# Side-chain requirements of a minibinder against a Nitrospinota histidine kinase

The target is a histidine kinase from Nitrospinota, possibly a single domain of it.

Target sequence: MVLKDNLGVIDTFKGAHHNHQTPDLPNTESANYRPNYIVSMLLDRANRLWIGTWGGGLSLFDPETKVFRNFTVQDDLRGNYILALKEGPDGNLWIGSNKGLIRFDGSHFLNISKTNGLIGDFVFSIEFDRDNFLWVGGHHGMTQLKIDPLSGDLFRLE

Starting binder: GITPEEFTRVFEKAQNGDGDPAAIAEVVAALQNGESFEDVLENRLEQLKDIQEQVDDDNPEAKEIIGELIKDLEEQLRRFQERNS

Modelled complex:
Amino acid sequence: MVLKDNLGVIDTFKGAHHNHQTPDLPNTESANYRPNYIVSMLLDRANRLWIGTWGGGLSLFDPETKVFRNFTVQDDLRGNYILALKEGPDGNLWIGSNKGLIRFDGSHFLNISKTNGLIGDFVFSIEFDRDNFLWVGGHHGMTQLKIDPLSGDLFRLE
Amino acid sequence: GITPEEFTRVFEKAQNGDGDPAAIAEVVAALQNGESFEDVLENRLEQLKDIQEQVDDDNPEAKEIIGELIKDLEEQLRRFQERNS
Repeated sequence: MVLKDNLGVIDTFKGAHHNHQTPDLPNTESANYRPNYIVSMLLDRANRLWIGTWGGGLSLFDPETKVFRNFTVQDDLRGNYILALKEGPDGNLWIGSNKGLIRFDGSHFLNISKTNGLIGDFVFSIEFDRDNFLWVGGHHGMTQLKIDPLSGDLFRLE
Repeated sequence: GITPEEFTRVFEKAQNGDGDPAAIAEVVAALQNGESFEDVLENRLEQLKDIQEQVDDDNPEAKEIIGELIKDLEEQLRRFQERNS
């Protein structure tokens, strides 16, 4: 059984194979959604696997708990096309998407786009340099950002 | 610039219209059944390299984007190996 690519969350559906060690997916809404393309992956410092999909949003698998979670626009993830994943020195997950740069602090997604000073919304490269400046790359070039260490606020540097 | 629709077509053409064989549910099932993160990452890395080779030479933006995905995944594999060595 195959779910079509849409803005939904990955679903466990009839015919899915579960065992007693596999918790049910927490959000089972789109029966027609199945991400066809895994385009980014990140193993974070806590050994959890983040998976960026092309159209299915962001997924998280925790191997200790066997918990699998999906995040989409319904969970305030601002874009379902996830090209880049990076764990920042600030402990946040940084996400490159077709709708800009997204920061996830474990609870909330913050979207940074052209309206916030990015050169473009299509973000496929995220790098932190030695001085913890953040470089965000897309089709129209690179934007350098600095993270305020106390507030977590972002400042565009030119 | 390449649009999301244009980039999607790159993946579809590289898969010969067959779609991505590694659905996210299948990756999760593999991990739950005891496959290592390293094996999952290596398999996905090989798939991305195959996709990049099949991208038409007249689509340099798609090749560049896939190249960045490959670079990032190679770094993730290296970091995982260092943590577990």

All structures here are computed models of the complex, and the outcomes drawn from them are predictions rather than measurements.

## Helix 2 and its partners

Round 1 combines D20V with V28W and ranks far below the starting design, yielding no reliable model of the complex. Binder D20 normally lies against target Y37 and hydrogen-bonds to the backbone of I38, which a valine side chain cannot do. Tryptophan may also crowd the place V28 occupies beside target F61 and F68.

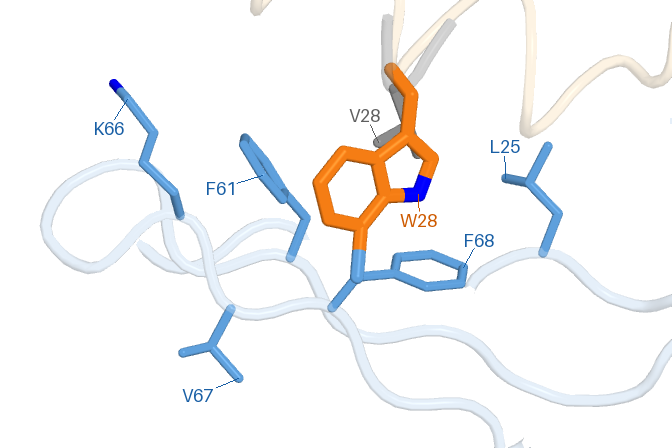
V28W near target F61, K66 and F68, with the old side chain in gray, the new one in orange and target residues in blue. Only one of the repeated predictions is pictured each time, with dashes for its possible hydrogen bonds; the description keeps to bonds found in a majority of the models.

With I24V and D72R in round 2, predicted affinity falls steeply and the binder again finds no convincing placement. Valine shortens a side chain resting on target I51, T53 and F68, while arginine reverses the charge that pairs with target K86. Either could be responsible.

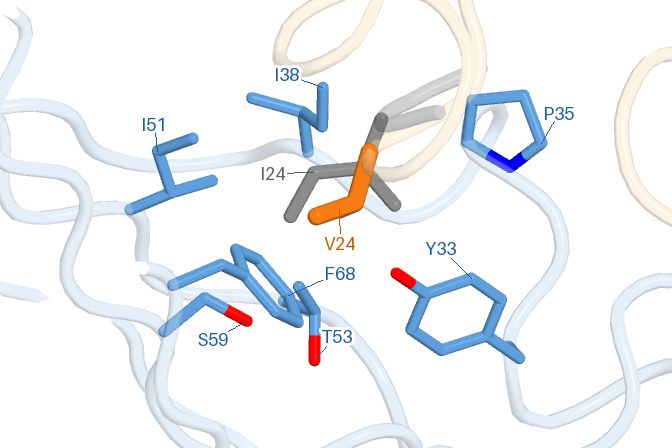
I24V beside target I38, I51, T53 and F68.

## Helix 1 and the adjoining loop

In round 3, P4D ranks higher and becomes the current lead. Proline only grazes target W54 and N98, whereas aspartate sits against both and hydrogen-bonds to N98. That added polar contact plausibly explains the gain.

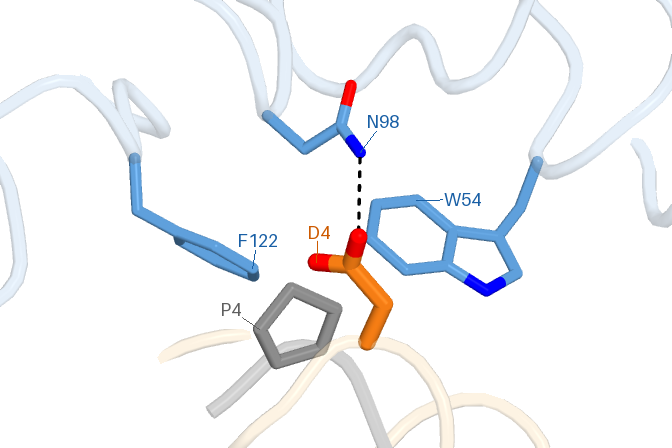
P4D with target W54, N98 and F122.

Round 4 introduces F7L, and predicted affinity drops sharply. The phenylalanine contacts target W54 and L83, but leucine meets F122 instead, and the binder shifts. An aromatic ring appears to fill this hydrophobic site better than a smaller, branched side chain.

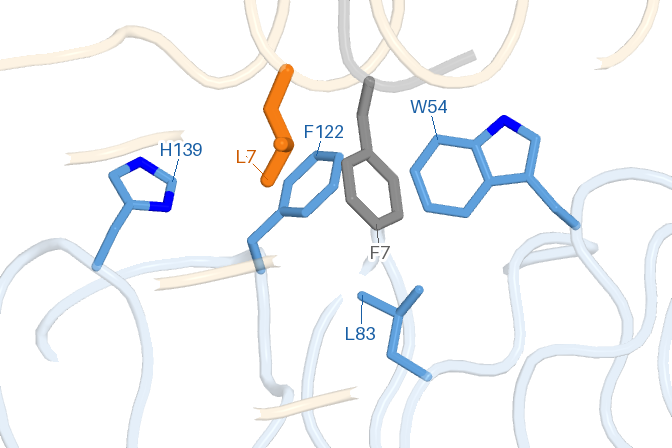
F7L among target W54, L83, F122 and H139.

Q15I and N16A together rank lower in round 5. Neither original residue has a stable contact, and only I15 gains any, with target Y37 and W54. The binder moves, however, separating its F7 from target W54 and its D4 from N98. Although D4 finds new partners, the exchange seems unfavorable.

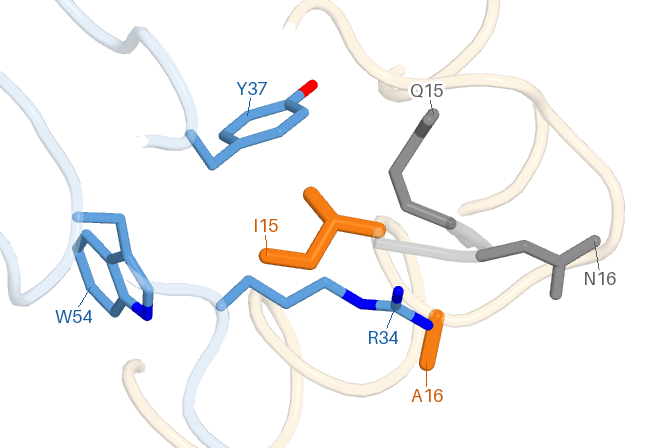
Q15I and N16A near target R34, Y37 and W54, with the old binder superimposed on the new pose.

Round 6 pairs A22G with Q47N; predicted affinity rises, and both enter the current lead. G22 only brushes target N36, and binder position 47 makes no lasting contact before or after. Elsewhere, binder E64 reaches target F124, while binder R44 loses its hydrogen bond to the target backbone. These contacts do not readily explain the improvement.

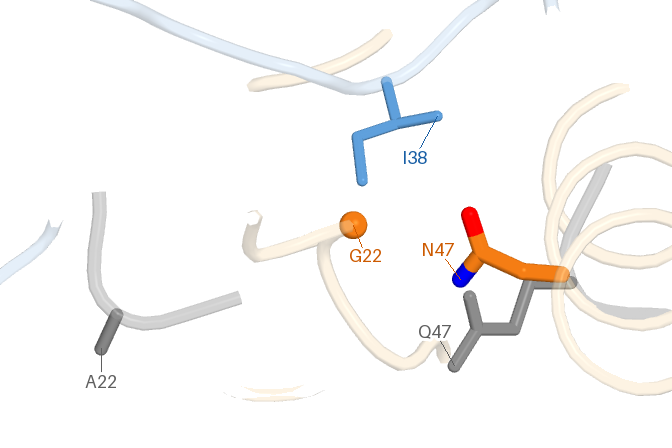
A22G and Q47N near target I38, with the old binder superimposed on the new pose.

## The hydrophobic surface beneath helices 1 and 4

F11M, in round 7, ranks far lower. Phenylalanine spans target Y37 and V39, but methionine retains only Y37, and nearby binder F7 loses target L83. A flexible chain probably cannot replace the ring's broad, rigid surface.

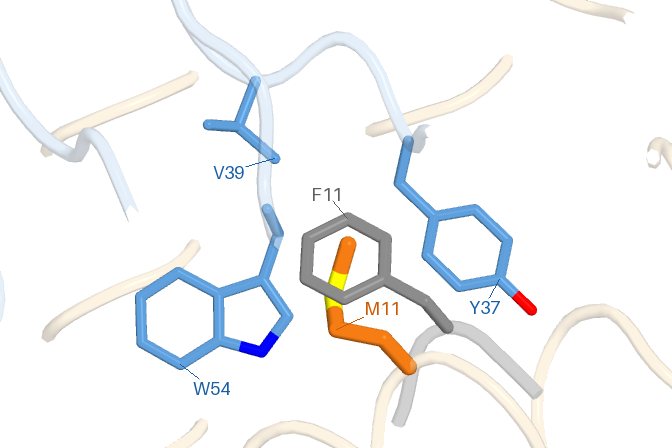
F11M against target Y37, V39 and W54.

Round 8 makes E68G and L73V, with a large fall in predicted affinity. Both shortened residues lose their target partners, F124 and M41 respectively, and binder L69 parts from target L83. Glycine may also destabilize helix 4, though the two substitutions' effects cannot be separated.

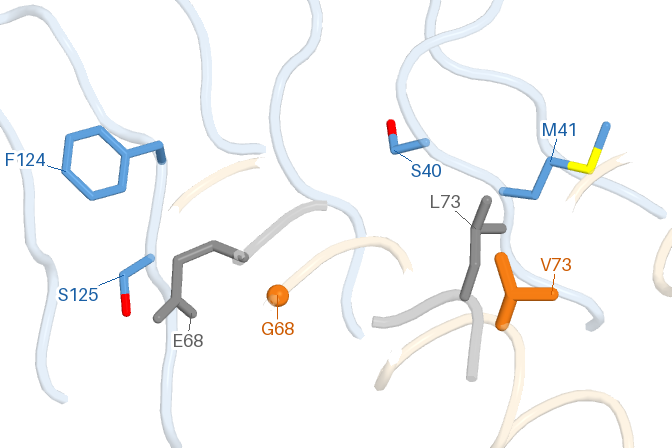
L73V and E68G with target S40, M41, F124 and S125.

The pairing of E12V and F80W in round 9 ranks well below the current lead. V12 trades a marginal contact with target Y37 for one with Y33, and W80 keeps the phenylalanine's partner, target L43. The binder shifts, drawing its F7 off target L83 and its I24 off T53. Accommodating either new side chain may disturb the wider fit.

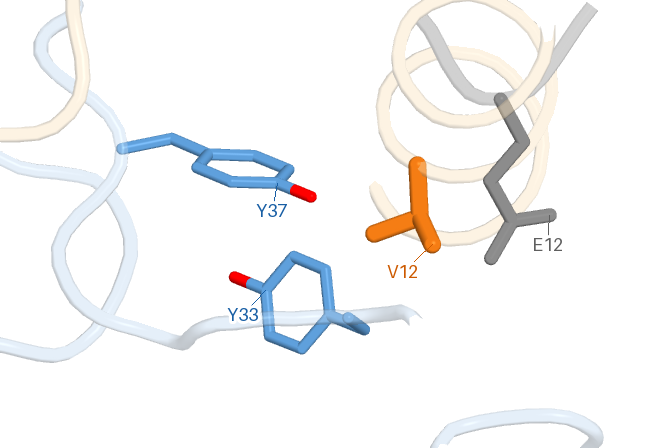
E12V beside target Y33 and Y37.

T8Q lowers predicted affinity greatly in round 10. Threonine touches target P35 and hydrogen-bonds to W54, whereas the longer glutamine lies against R34 and W54 without that bond. A short polar side chain seems better placed to engage the tryptophan.

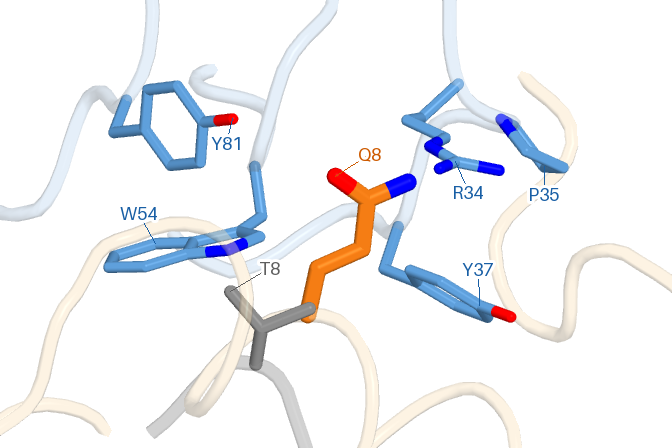
T8Q among target R34, P35 and W54.

Round 11 joins F11I to Q76E and ranks far lower, with no dependable binding pose. Isoleucine removes the ring covering target Y37 and V39, a loss already costly in round 7. Glutamate adds charge where Q76 contacts target L42 and hydrogen-bonds to the backbone of L43, so this round alone cannot assign the cause.

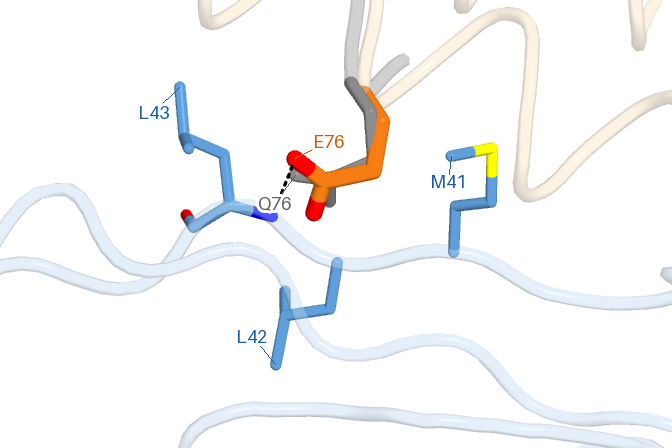
Q76E beside target M41, L42 and L43.

## The polar contacts of helix 1

Predicted affinity falls heavily with D4H in round 12. Histidine stays against target W54 but turns to Y81, abandoning the hydrogen bond to N98. This supports the inference that the N98 contact underlies aspartate's advantage.

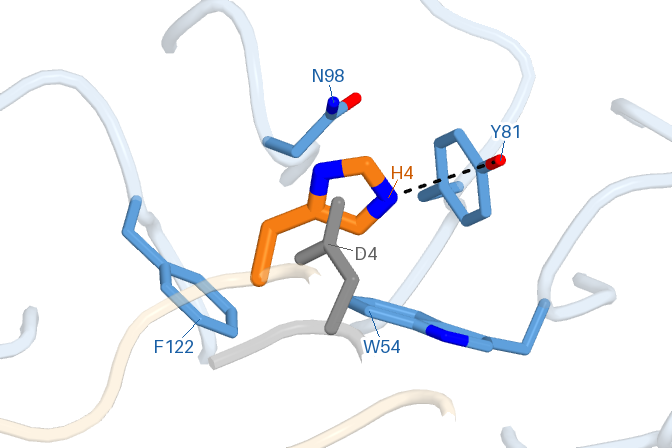
D4H with target W54, Y81 and N98.

In round 13, T8E also ranks much lower. Glutamate hydrogen-bonds to target Y81 in place of W54, and binder D4 loses target N98. As with glutamine, the extra length seems to carry the polar group away from threonine's partner, and the new bond does not compensate.

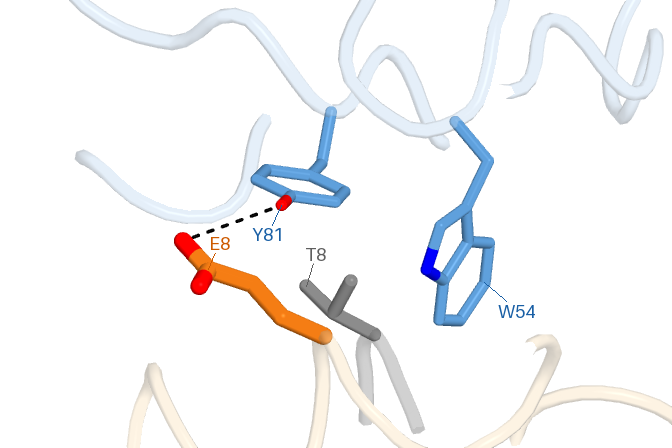
T8E near target W54 and Y81, with the old binder superimposed on the new pose.

Round 14 combines D4N and A23L, ranking far lower and leaving the binder's placement uncertain. Asparagine keeps aspartate's size but removes the charge beside target W54 and N98. Leucine adds bulk where alanine just reaches target I38. Neither effect is isolated.

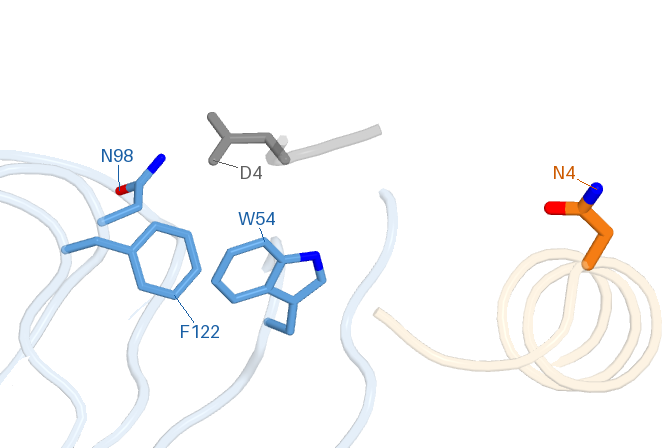
D4N near target W54, N98 and F122, with the variant superimposed on the earlier design's pose.

## Helices 2 and 4

I65V leaves predicted affinity essentially unchanged in round 15, and the current lead stands. Valine gives up target H139 but keeps F122 and F124, suggesting that a smaller hydrophobic side chain suffices against these rings.

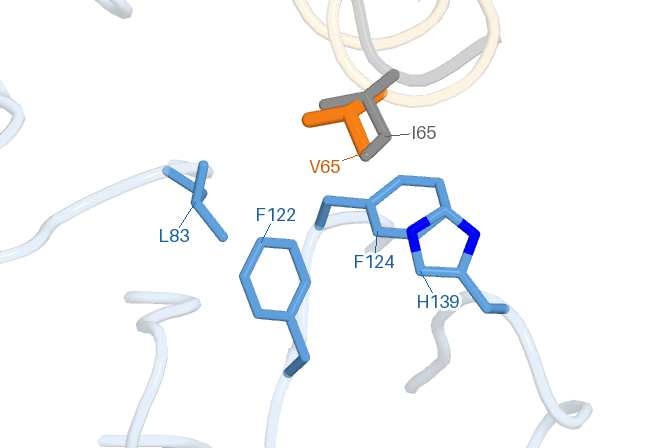
I65V among target F122, F124 and H139.

With V27D and Q76M, round 16 ranks far lower and produces no trustworthy complex. Aspartate puts a charge where valine meets hydrophobic target I38 and M41, which is likely to be costly. Methionine also removes the side-chain hydrogen bond to the backbone of target L43, so both may contribute.

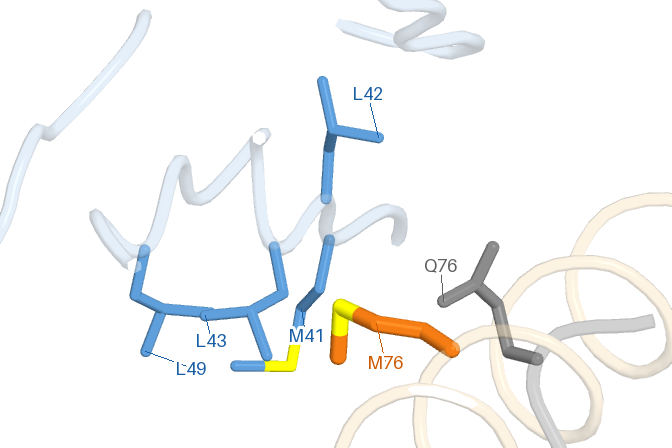
Q76M with target M41, L42, L43 and L49.

Round 17 brings A25E together with Q76E; predicted affinity rises, and both are kept. Alanine has no stable partner, but E25 forms a salt bridge with target R34 and a hydrogen bond to N36. E76 preserves the glutamine's contacts with target L42 and L43. The binder also shifts, bringing its T8 against target Y33. The new salt bridge is an attractive explanation, but neither substitution is tested alone. The tolerance of E76 here does point toward F11I as the main problem in round 11.

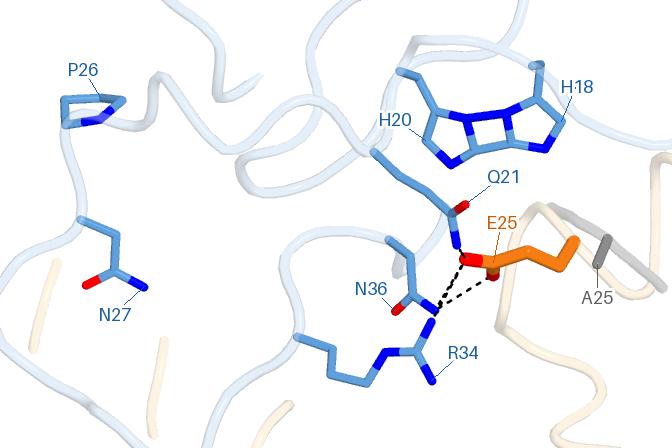
A25E beside target H20, R34 and N36.

## What the target favors

The best design is that of round 17, carrying P4D, A22G, A25E, Q47N and Q76E. It ranks far above the starting binder, and its interface is modeled with confidence.

Final binder: GITDEEFTRVFEKAQNGDGDPGAIEEVVAALQNGESFEDVLENRLENLKDIQEQVDDDNPEAKEIIGELIKDLEEELRRFQERNS

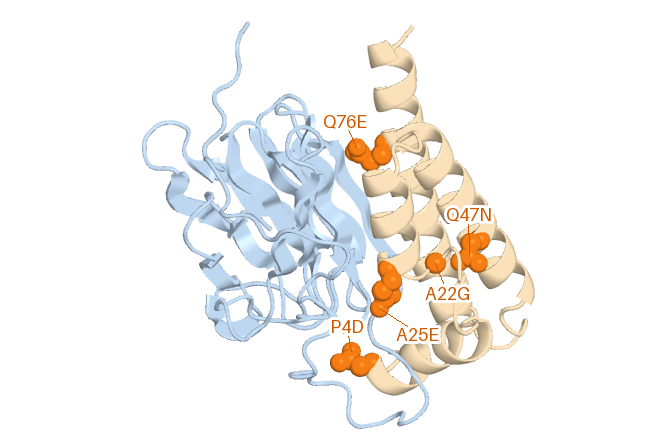
The final complex, with the target in pale blue, the binder in pale orange and the side chains that differ from the start as orange spheres.

The clearest preferences lie in helix 1, where single substitutions isolate them. The predictions favor aromatic rings at binder positions 7 and 11, covering target W54, Y37 and V39. They also favor short hydrogen-bonding side chains alongside: aspartate at 4 for target N98, and threonine at 8 for target W54. The aliphatic replacements tried at 7 and 11, histidine at 4, and longer polar residues at 8 are all disfavored.

The evidence elsewhere comes mostly from paired substitutions and is less certain. The models favor keeping binder I24, V27 and V28 hydrophobic against target I38, I51, T53 and F68, with L69, L73 and F80 covering target V39, L83, M41 and L43. Position 65 accepts isoleucine or valine. Acidic binder residues suit the surrounding polar groups: D20 meets target Y37, E25 pairs with R34, and D72 pairs with K86, while position 76 accommodates glutamine or glutamate. The predictions argue against burying charge in the hydrophobic surface, reversing the charge opposite target K86, or gaining a local contact at the expense of the established ones in helix 1.